# Side-chain substitutions in a nanobody designed against an ArsR family regulator

The starting design was a 115-residue nanobody (VHH) directed at a bacterial ArsR family transcriptional regulator. All structures and binding effects described here were predicted computationally, and none is an experimental finding.

Target sequence: MAIIQQVEQPIDIPSTKAYAHLFHTLGDPTRLAIVQHLASGEHRVRDLRQHMGLAQSTVSKHVSYLVECGLLTARIEGRSTWYSLADPALLRTLISATEKVLEATGKPARLGPHLHKSGVLPSTSESSAAATHLGGK

Starting design: QVQLVESGGGLVQAGGSLRLSCAASGFRFSRRVIYWYRQAPGKEREWVAAINGDGSDIEYADSVKGRFTISRDNAKNTVYLQMNSLKPEDTAVYYCYVDLGEDYWGQGTQVTVSA

Computed backbone of the complex, before any changes:
Amino acid sequence: MAIIQQVEQPIDIPSTKAYAHLFHTLGDPTRLAIVQHLASGEHRVRDLRQHMGLAQSTVSKHVSYLVECGLLTARIEGRSTWYSLADPALLRTLISATEKVLEATGKPARLGPHLHKSGVLPSTSESSAAATHLGGK
Amino acid sequence: QVQLVESGGGLVQAGGSLRLSCAASGFRFSRRVIYWYRQAPGKEREWVAAINGDGSDIEYADSVKGRFTISRDNAKNTVYLQMNSLKPEDTAVYYCYVDLGEDYWGQGTQVTVSA
């Protein structure tokens, strides 16, 4: 019965820091709101600030944290930068696991429908992206 | 601390070429859109080119399309601007720029194109 004789491995400090960084980044209600907006499609910082009622510099900072962690990616269109979730399916998997933990701890909650439903995005009424518009930095 | 350091500028005859470099540190370079801007004397700073993190998405200002090529080497945390068929109107200080929630600019490198 040699089940786990080598289970006591040294803690992998770099891996622990990587997990902590990811959770720290997602452990902010504003950044979770940004993620929910981006689950419905790509946005510029200006679009996110309008949805959220926040200053552009505040949204820019939060977006920057999410990009640094690898959760967002950027597409260029003229002078504009459009942000989207780097891997929506992986994020949905993480959110689903988090929901199970919240249920088990007596605090059931669900994030927005785009993080739960596979492949179905509502059609946005945002026609014409700001094609040659300078980003409002 | 975030640093952007441009190099490769100089004096060149019209029709010539230069290659600018921008060495970056202090942020996840491979995840960021990097921009080249330029500023001629007495003029506003203008956008020249942009490249996204993996280099799959590149854009140029109309005034430089076909003459300038932006590229990046993520192993060296460096962005390049290859400038061919240079014209006197390309004379400017060239800056690299990144948006990390705040604006970060390099010190700039002078490009002078003589007729």

Residues are numbered sequentially along each chain, without an antibody numbering scheme. The binder's CDR1 and CDR3 loops lay against a target helix carrying Lys61, Ser64, Val67 and Glu68. Its CDR2 gathered around target Ile76 on a nearby strand, while framework Trp47 rested on target Arg79. Each variant was made from, and compared with, the best design at that point, called the working design.

## 1. Variant E59S

Binder Glu59, in CDR2, packed against target Ile76. Predicted binding improved after E59S, and the substitution was kept. Ser59 lay against target Gly78 and hydrogen-bonded to its backbone. A short hydroxyl side chain probably fitted this loop more closely than a long, charged one.

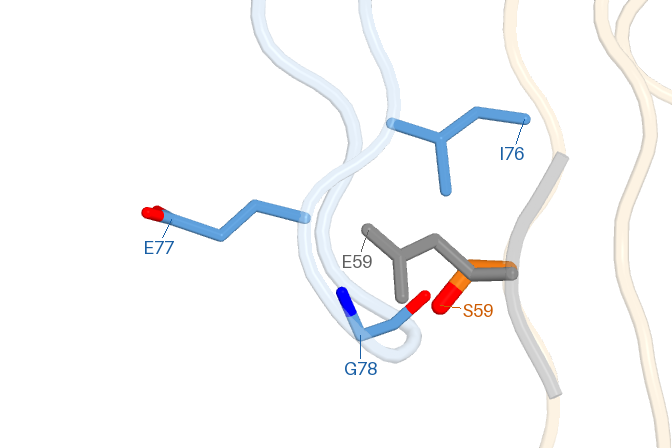
E59S near target Ile76, Glu77 and Gly78, with the old side chain in gray, the new one in orange and target residues in blue. In every panel, a dashed line is a polar contact in that particular model; the discussion ignores those that don't recur across predictions.

## 2. Variant F27L, R32F, Y35V

In CDR1, Phe27 grazed target Glu68, and Tyr35 hydrogen-bonded to target Thr81. Arg32 hydrogen-bonded to target Ser64, packed on Ser64 and Val67, and formed a salt bridge with Glu68.

The modelled effect on binding was strongly positive, and all three substitutions were carried forward. Phe32 covered target Ser64, Val67 and Glu68, while Leu27 and Val35 made no stable contact. Binder Asp99 gained a hydrogen bond to target Ser60 and Leu100 packed on Ser64, although Arg28 lost Glu68 and Ser59 lost its packing on Gly78. An aromatic ring may suit this helix face, but its contribution was not isolated.

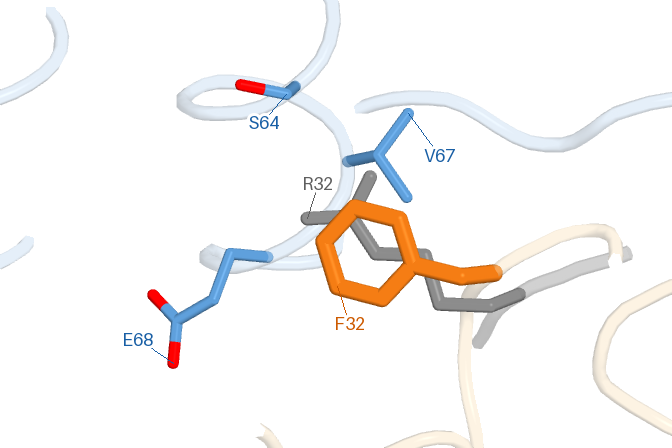
R32F with target Ser64, Val67 and Glu68.

## 3. Variant D57S

Binder Asp57, in CDR2, packed on target Arg75 and Ile76 and hydrogen-bonded to the Ile76 backbone. Against the working design, D57S was computed to bind better and was adopted. Ser57 retained the hydrogen bond and the Arg75 contact, and binder Ser59 now packed on Ile76. The smaller residue may have let CDR2 settle against the strand.

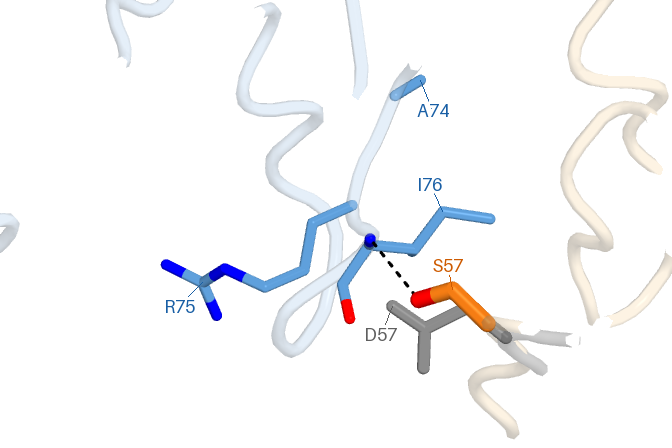
D57S with target Ala74, Arg75 and Ile76.

## 4. Variant F32Q, Y97F, L100Y

Binder Phe32 covered the target helix. In CDR3, Tyr97 had no stable contact, and Leu100 engaged target Ser64 through packing and a backbone hydrogen bond.

Predicted binding fell sharply, and the variant was discarded. Gln32 only brushed the helix, Phe97 stayed clear of the target, and Tyr100 packed on target Ser64 and Tyr65. Binder Val33 lost target Ile76. Losing the ring at position 32 plausibly contributed, though the other substitutions may share responsibility.

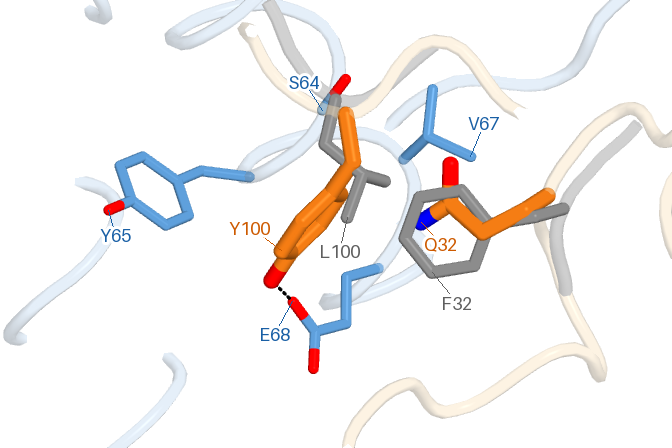
F32Q and L100Y with target Ser64, Tyr65, Val67 and Glu68.

## 5. Variant S30F

Binder Ser30, in CDR1, had no lasting contact with the target. The predicted effect of S30F on binding was about neutral, so the working design stood. Phe30 made no stable contact either, which probably explains why so large a side chain mattered so little.

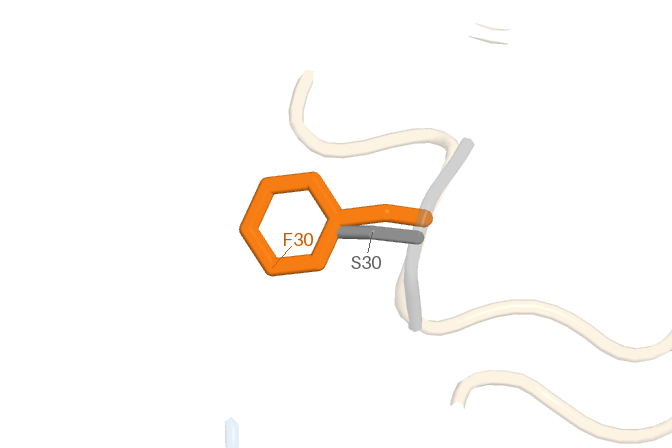
S30F, with no target residue near enough to be drawn.

## 6. Variant N52P, S59T, L100N

Binder Asn52, in CDR2, packed on target Ala74 and Ile76 and hydrogen-bonded to the Ala74 backbone. Ser59 contacted target Ile76 and Gly78, and Leu100 contacted Ser64.

Computed binding was far poorer than for the working design, which was retained. The variant could not be placed reliably on the target, so no contacts could explain the result. Proline cannot donate a hydrogen bond and restricts the backbone, making N52P one possible cause.

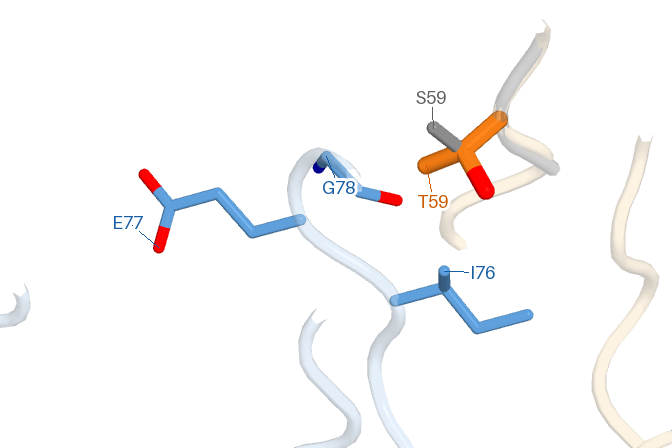
S59T with target Ile76, Glu77 and Gly78, the variant overlaid on the earlier design's pose.

## 7. Variant S57N, L100S, G101Q

Binder Ser57 contacted target Arg75 and the Ile76 backbone. In CDR3, Leu100 lay on target Ser64, and Gly101 skimmed target Ser57, Ser60 and Lys61.

Binding was predicted to be much weaker, and the substitutions were dropped. Asn57 kept the Ile76 hydrogen bond, Ser100 moved to target Val63 and Tyr83, and Gln101 took over Ser64. Binder Asp99 exchanged target Ser60 for Thr81 and Tyr83, while Asn52 lost its bond to Ala74. Rearranging CDR3 apparently came at the expense of established contacts.

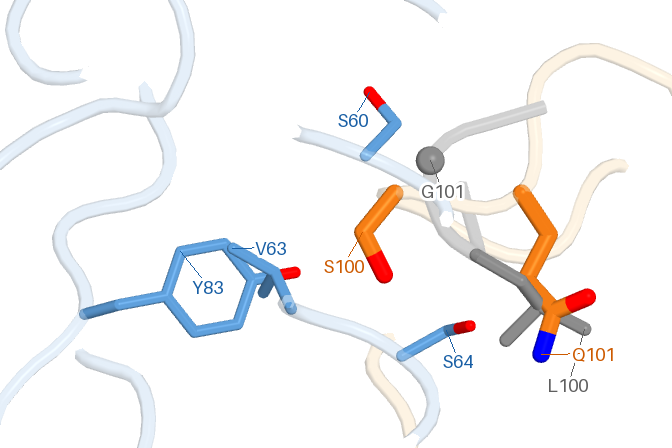
L100S and G101Q with target Ser60, Val63, Ser64 and Tyr83, the old binder overlaid on the new pose.

## 8. Variant R31K

Binder Arg31, in CDR1, packed on target Val67 and Gly70 and hydrogen-bonded to the Glu68 backbone. R31K had essentially no effect on modelled binding and was not adopted. Lys31 preserved the packing without the hydrogen bond, suggesting that arginine's bond added little.

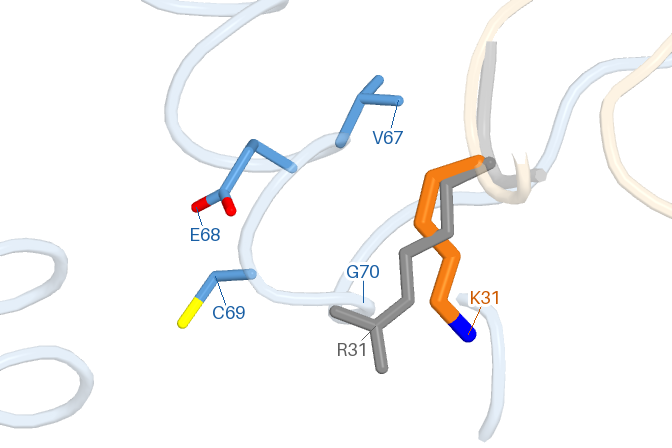
R31K with target Val67, Glu68, Cys69 and Gly70.

## 9. Variant F29N, S30F, R31N

Binder Phe29 and Ser30 made no stable contact, while Arg31 reached target Val67, Glu68 and Gly70 at the end of the helix.

The computed comparison favored this variant, which became the working design. Asn29 hydrogen-bonded to both the side chain and backbone of target Glu68, and Asn31 to the backbones of Val67 and Glu68. Binder Arg28 engaged target His21 and Glu68. Short amides can satisfy the exposed carbonyls at a helix end, so the two asparagines were the likelier contributors. Phe30 again made no stable contact and had been neutral alone.

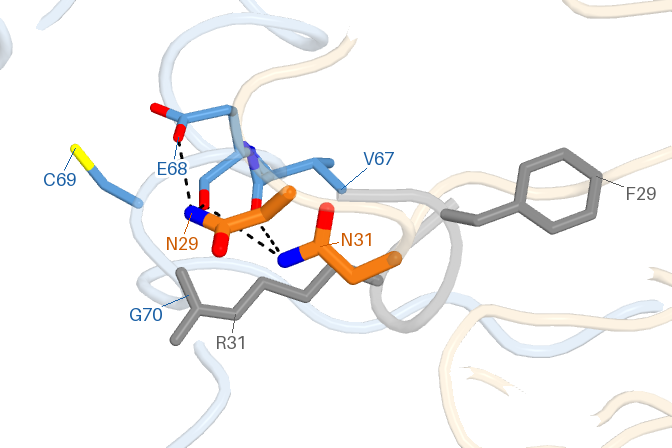
R31N and F29N with target Val67, Glu68, Cys69 and Gly70.

## 10. Variant N29S, N31G, F32L

Binder Asn29 and Asn31 hydrogen-bonded to the end of the target helix, and Phe32 packed beside them. Predicted binding declined after these substitutions, and they were not kept. Ser29 lost steady contact and Gly31 only grazed target Val67, although Leu32 touched the same residues as Phe32. Binder Arg28 also lost its salt bridge to target Glu68. The decline probably reflected the dismantled polar network, though thinner packing may have contributed.

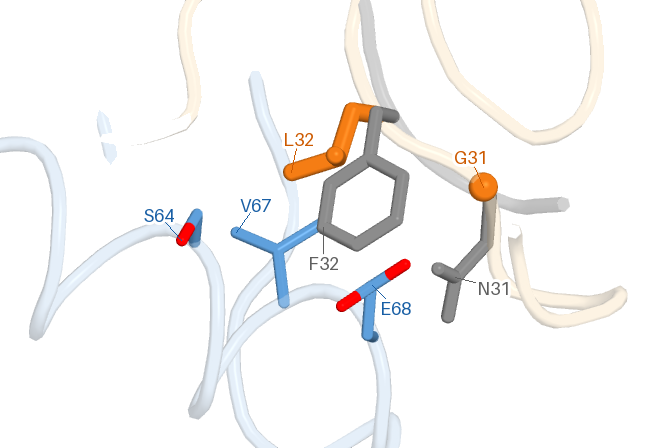
F32L and N31G with target Ser64, Val67 and Glu68, the old binder overlaid on the new pose.

## 11. Variant S57T

Binder Ser57 sat against target Arg75 and hydrogen-bonded to the Ile76 backbone. The modelled effect of S57T on binding was strongly negative, and serine was retained. No dependable pose emerged. Threonine adds only a methyl group, but the longer aspartate had been accommodated earlier, so branching next to the backbone may have been the difficulty.

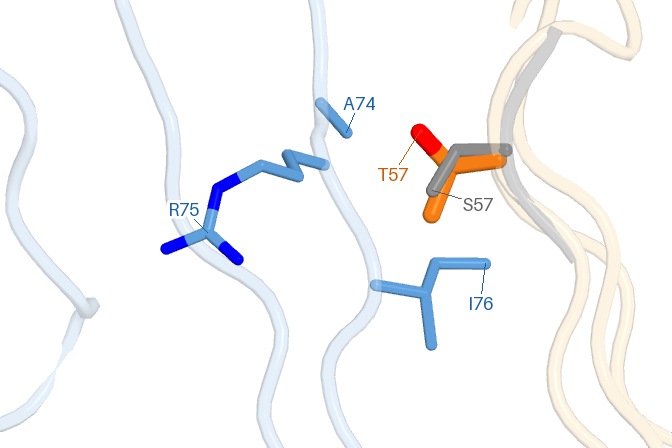
S57T with target Ala74, Arg75 and Ile76, the variant overlaid on the earlier design's pose.

## 12. Variant N31R, S59I, L100Y

Binder Asn31 bonded to the backbones of target Val67 and Glu68, Ser59 bonded to that of Gly78, and Leu100 packed on Ser64.

Relative to the working design, computed binding was much worse, and the variant was rejected. The binder shifted on the target. Arg31 reached target Gly70 and the Glu68 backbone, Ile59 packed on Ile76 without bonding to Gly78, and Tyr100 hydrogen-bonded to Glu68. Binder Arg28 and Asn29 lost their bonds to the Glu68 side chain. Together, the three larger residues seem to have displaced the binder.

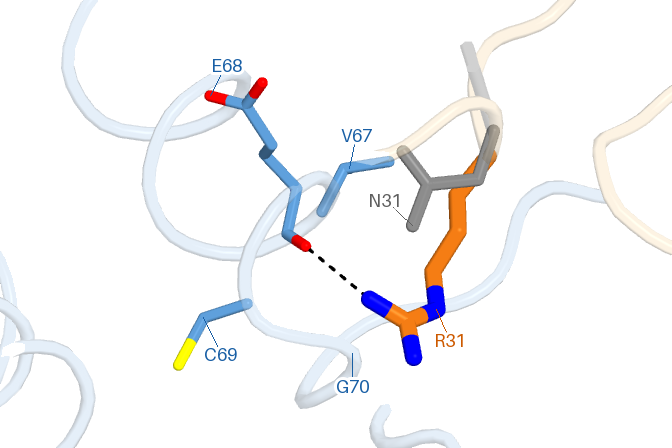
N31R with target Val67, Glu68, Cys69 and Gly70.

## 13. Variant N29F, F32Y, S59E

Binder Asn29 hydrogen-bonded to target Glu68, Phe32 covered the helix, and Ser59 contacted Ile76 and Gly78. Predicted binding dropped steeply, leaving the working design in place. Tyr32 kept the same packing partners, but Phe29 had no stable contact and binder Arg28 lost target His21. Glu59 gave up the Gly78 bond and lay against Ile76 and the like-charged Glu77. The reversions at positions 29 and 59 were plausible causes, although a cost from tyrosine could not be excluded.

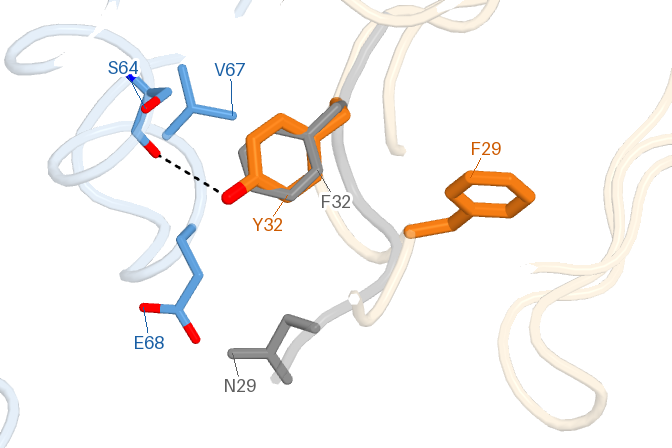
F32Y and N29F with target Ser64, Val67 and Glu68.

## 14. Variant N52Y

Binder Asn52 packed on target Ala74 and Ile76 and hydrogen-bonded to the Ala74 backbone. N52Y had a large negative effect on predicted binding and was set aside. The binding position became uncertain. A bulky ring probably could not reproduce the amide's close fit against the strand.

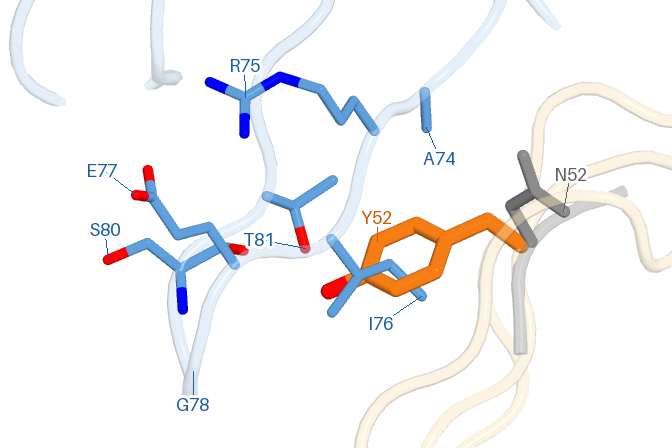
N52Y with target Ala74 through Gly78, Ser80 and Thr81, the variant overlaid on the earlier design's pose.

## 15. Variant R28W

Binder Arg28, in CDR1, hydrogen-bonded to target His21 and formed a salt bridge with Glu68. R28W was computed to bind less well than the working design and was not carried forward. Trp28 packed on target Ala18, His21 and Glu68, with a backbone hydrogen bond to Glu68. The salt bridge and His21 bond disappeared, as did a bond from binder Asn29 to Glu68. Broader packing apparently did not compensate for those polar interactions.

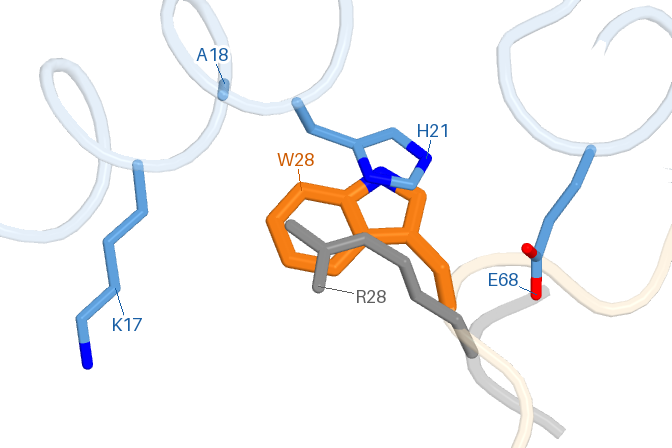
R28W with target Lys17, Ala18, His21 and Glu68.

## 16. Variant S59I

Binder Ser59 packed on target Ile76 and hydrogen-bonded to the Gly78 backbone. Predicted binding was greatly reduced after S59I, and serine was kept. The model found no convincing placement. Isoleucine is bulkier and lacks a hydroxyl, either of which could matter here, and it may also have contributed to the decline in variant 12.

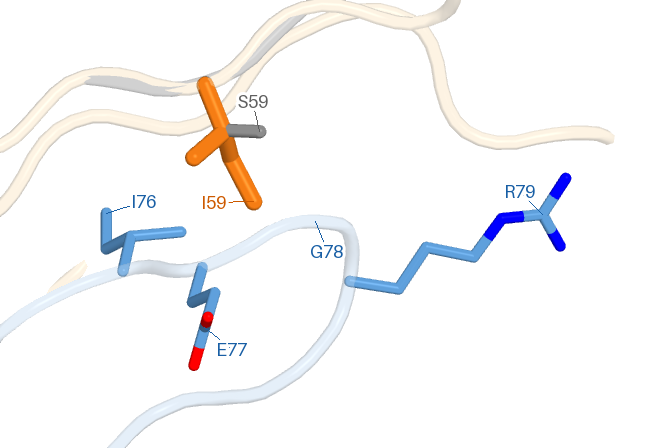
S59I with target Ile76, Glu77, Gly78 and Arg79, the variant overlaid on the earlier design's pose.

## The final design and what the target favors

Variant 9 was the best design overall. It carried F27L, F29N, S30F, R31N, R32F, Y35V, D57S and E59S, had a confidently modelled interface, and was predicted to bind far better than the starting design.

Final design: QVQLVESGGGLVQAGGSLRLSCAASGLRNFNFVIVWYRQAPGKEREWVAAINGDGSSISYADSVKGRFTISRDNAKNTVYLQMNSLKPEDTAVYYCYVDLGEDYWGQGTQVTVSA

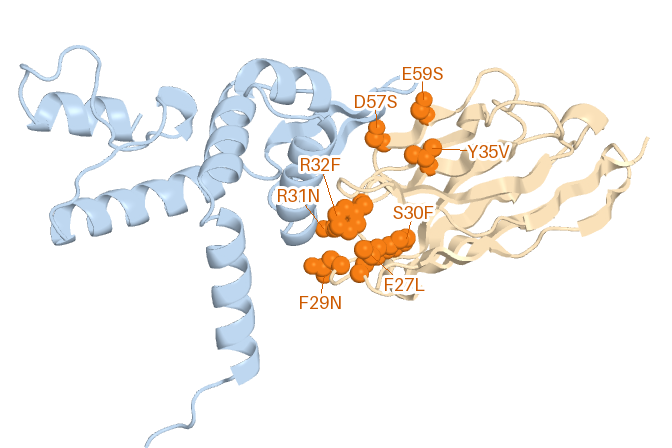
The final complex, with the target in pale blue, the binder in pale orange and side chains that differ from the start as orange spheres.

Around target Val67 and Glu68, the predictions favored a polar CDR1 network: Arg28 to link His21 with Glu68, and short amides at positions 29 and 31 to bond to the helix end. Beside it, they favored Phe32 against the helix, with Leu100 on target Ser64 and Asp99 bonded to Ser60. The preferences at 29, 31, 32 and 100 rested largely on combined substitutions, and Asp99 was never varied. Position 30 accepted either serine or phenylalanine.

Along target Ala74 to Gly78, the predictions favored compact polar residues that hydrogen-bond to the backbone: Asn52, Ser57 and Ser59. Binder Val33 and Ala50 added packing on target Ile76, and Trp47 on Gly78 and Arg79. The clearest changes to avoid were a bulky ring at position 52, branched side chains at 57 or 59, and trading the charge of Arg28 for aromatic packing.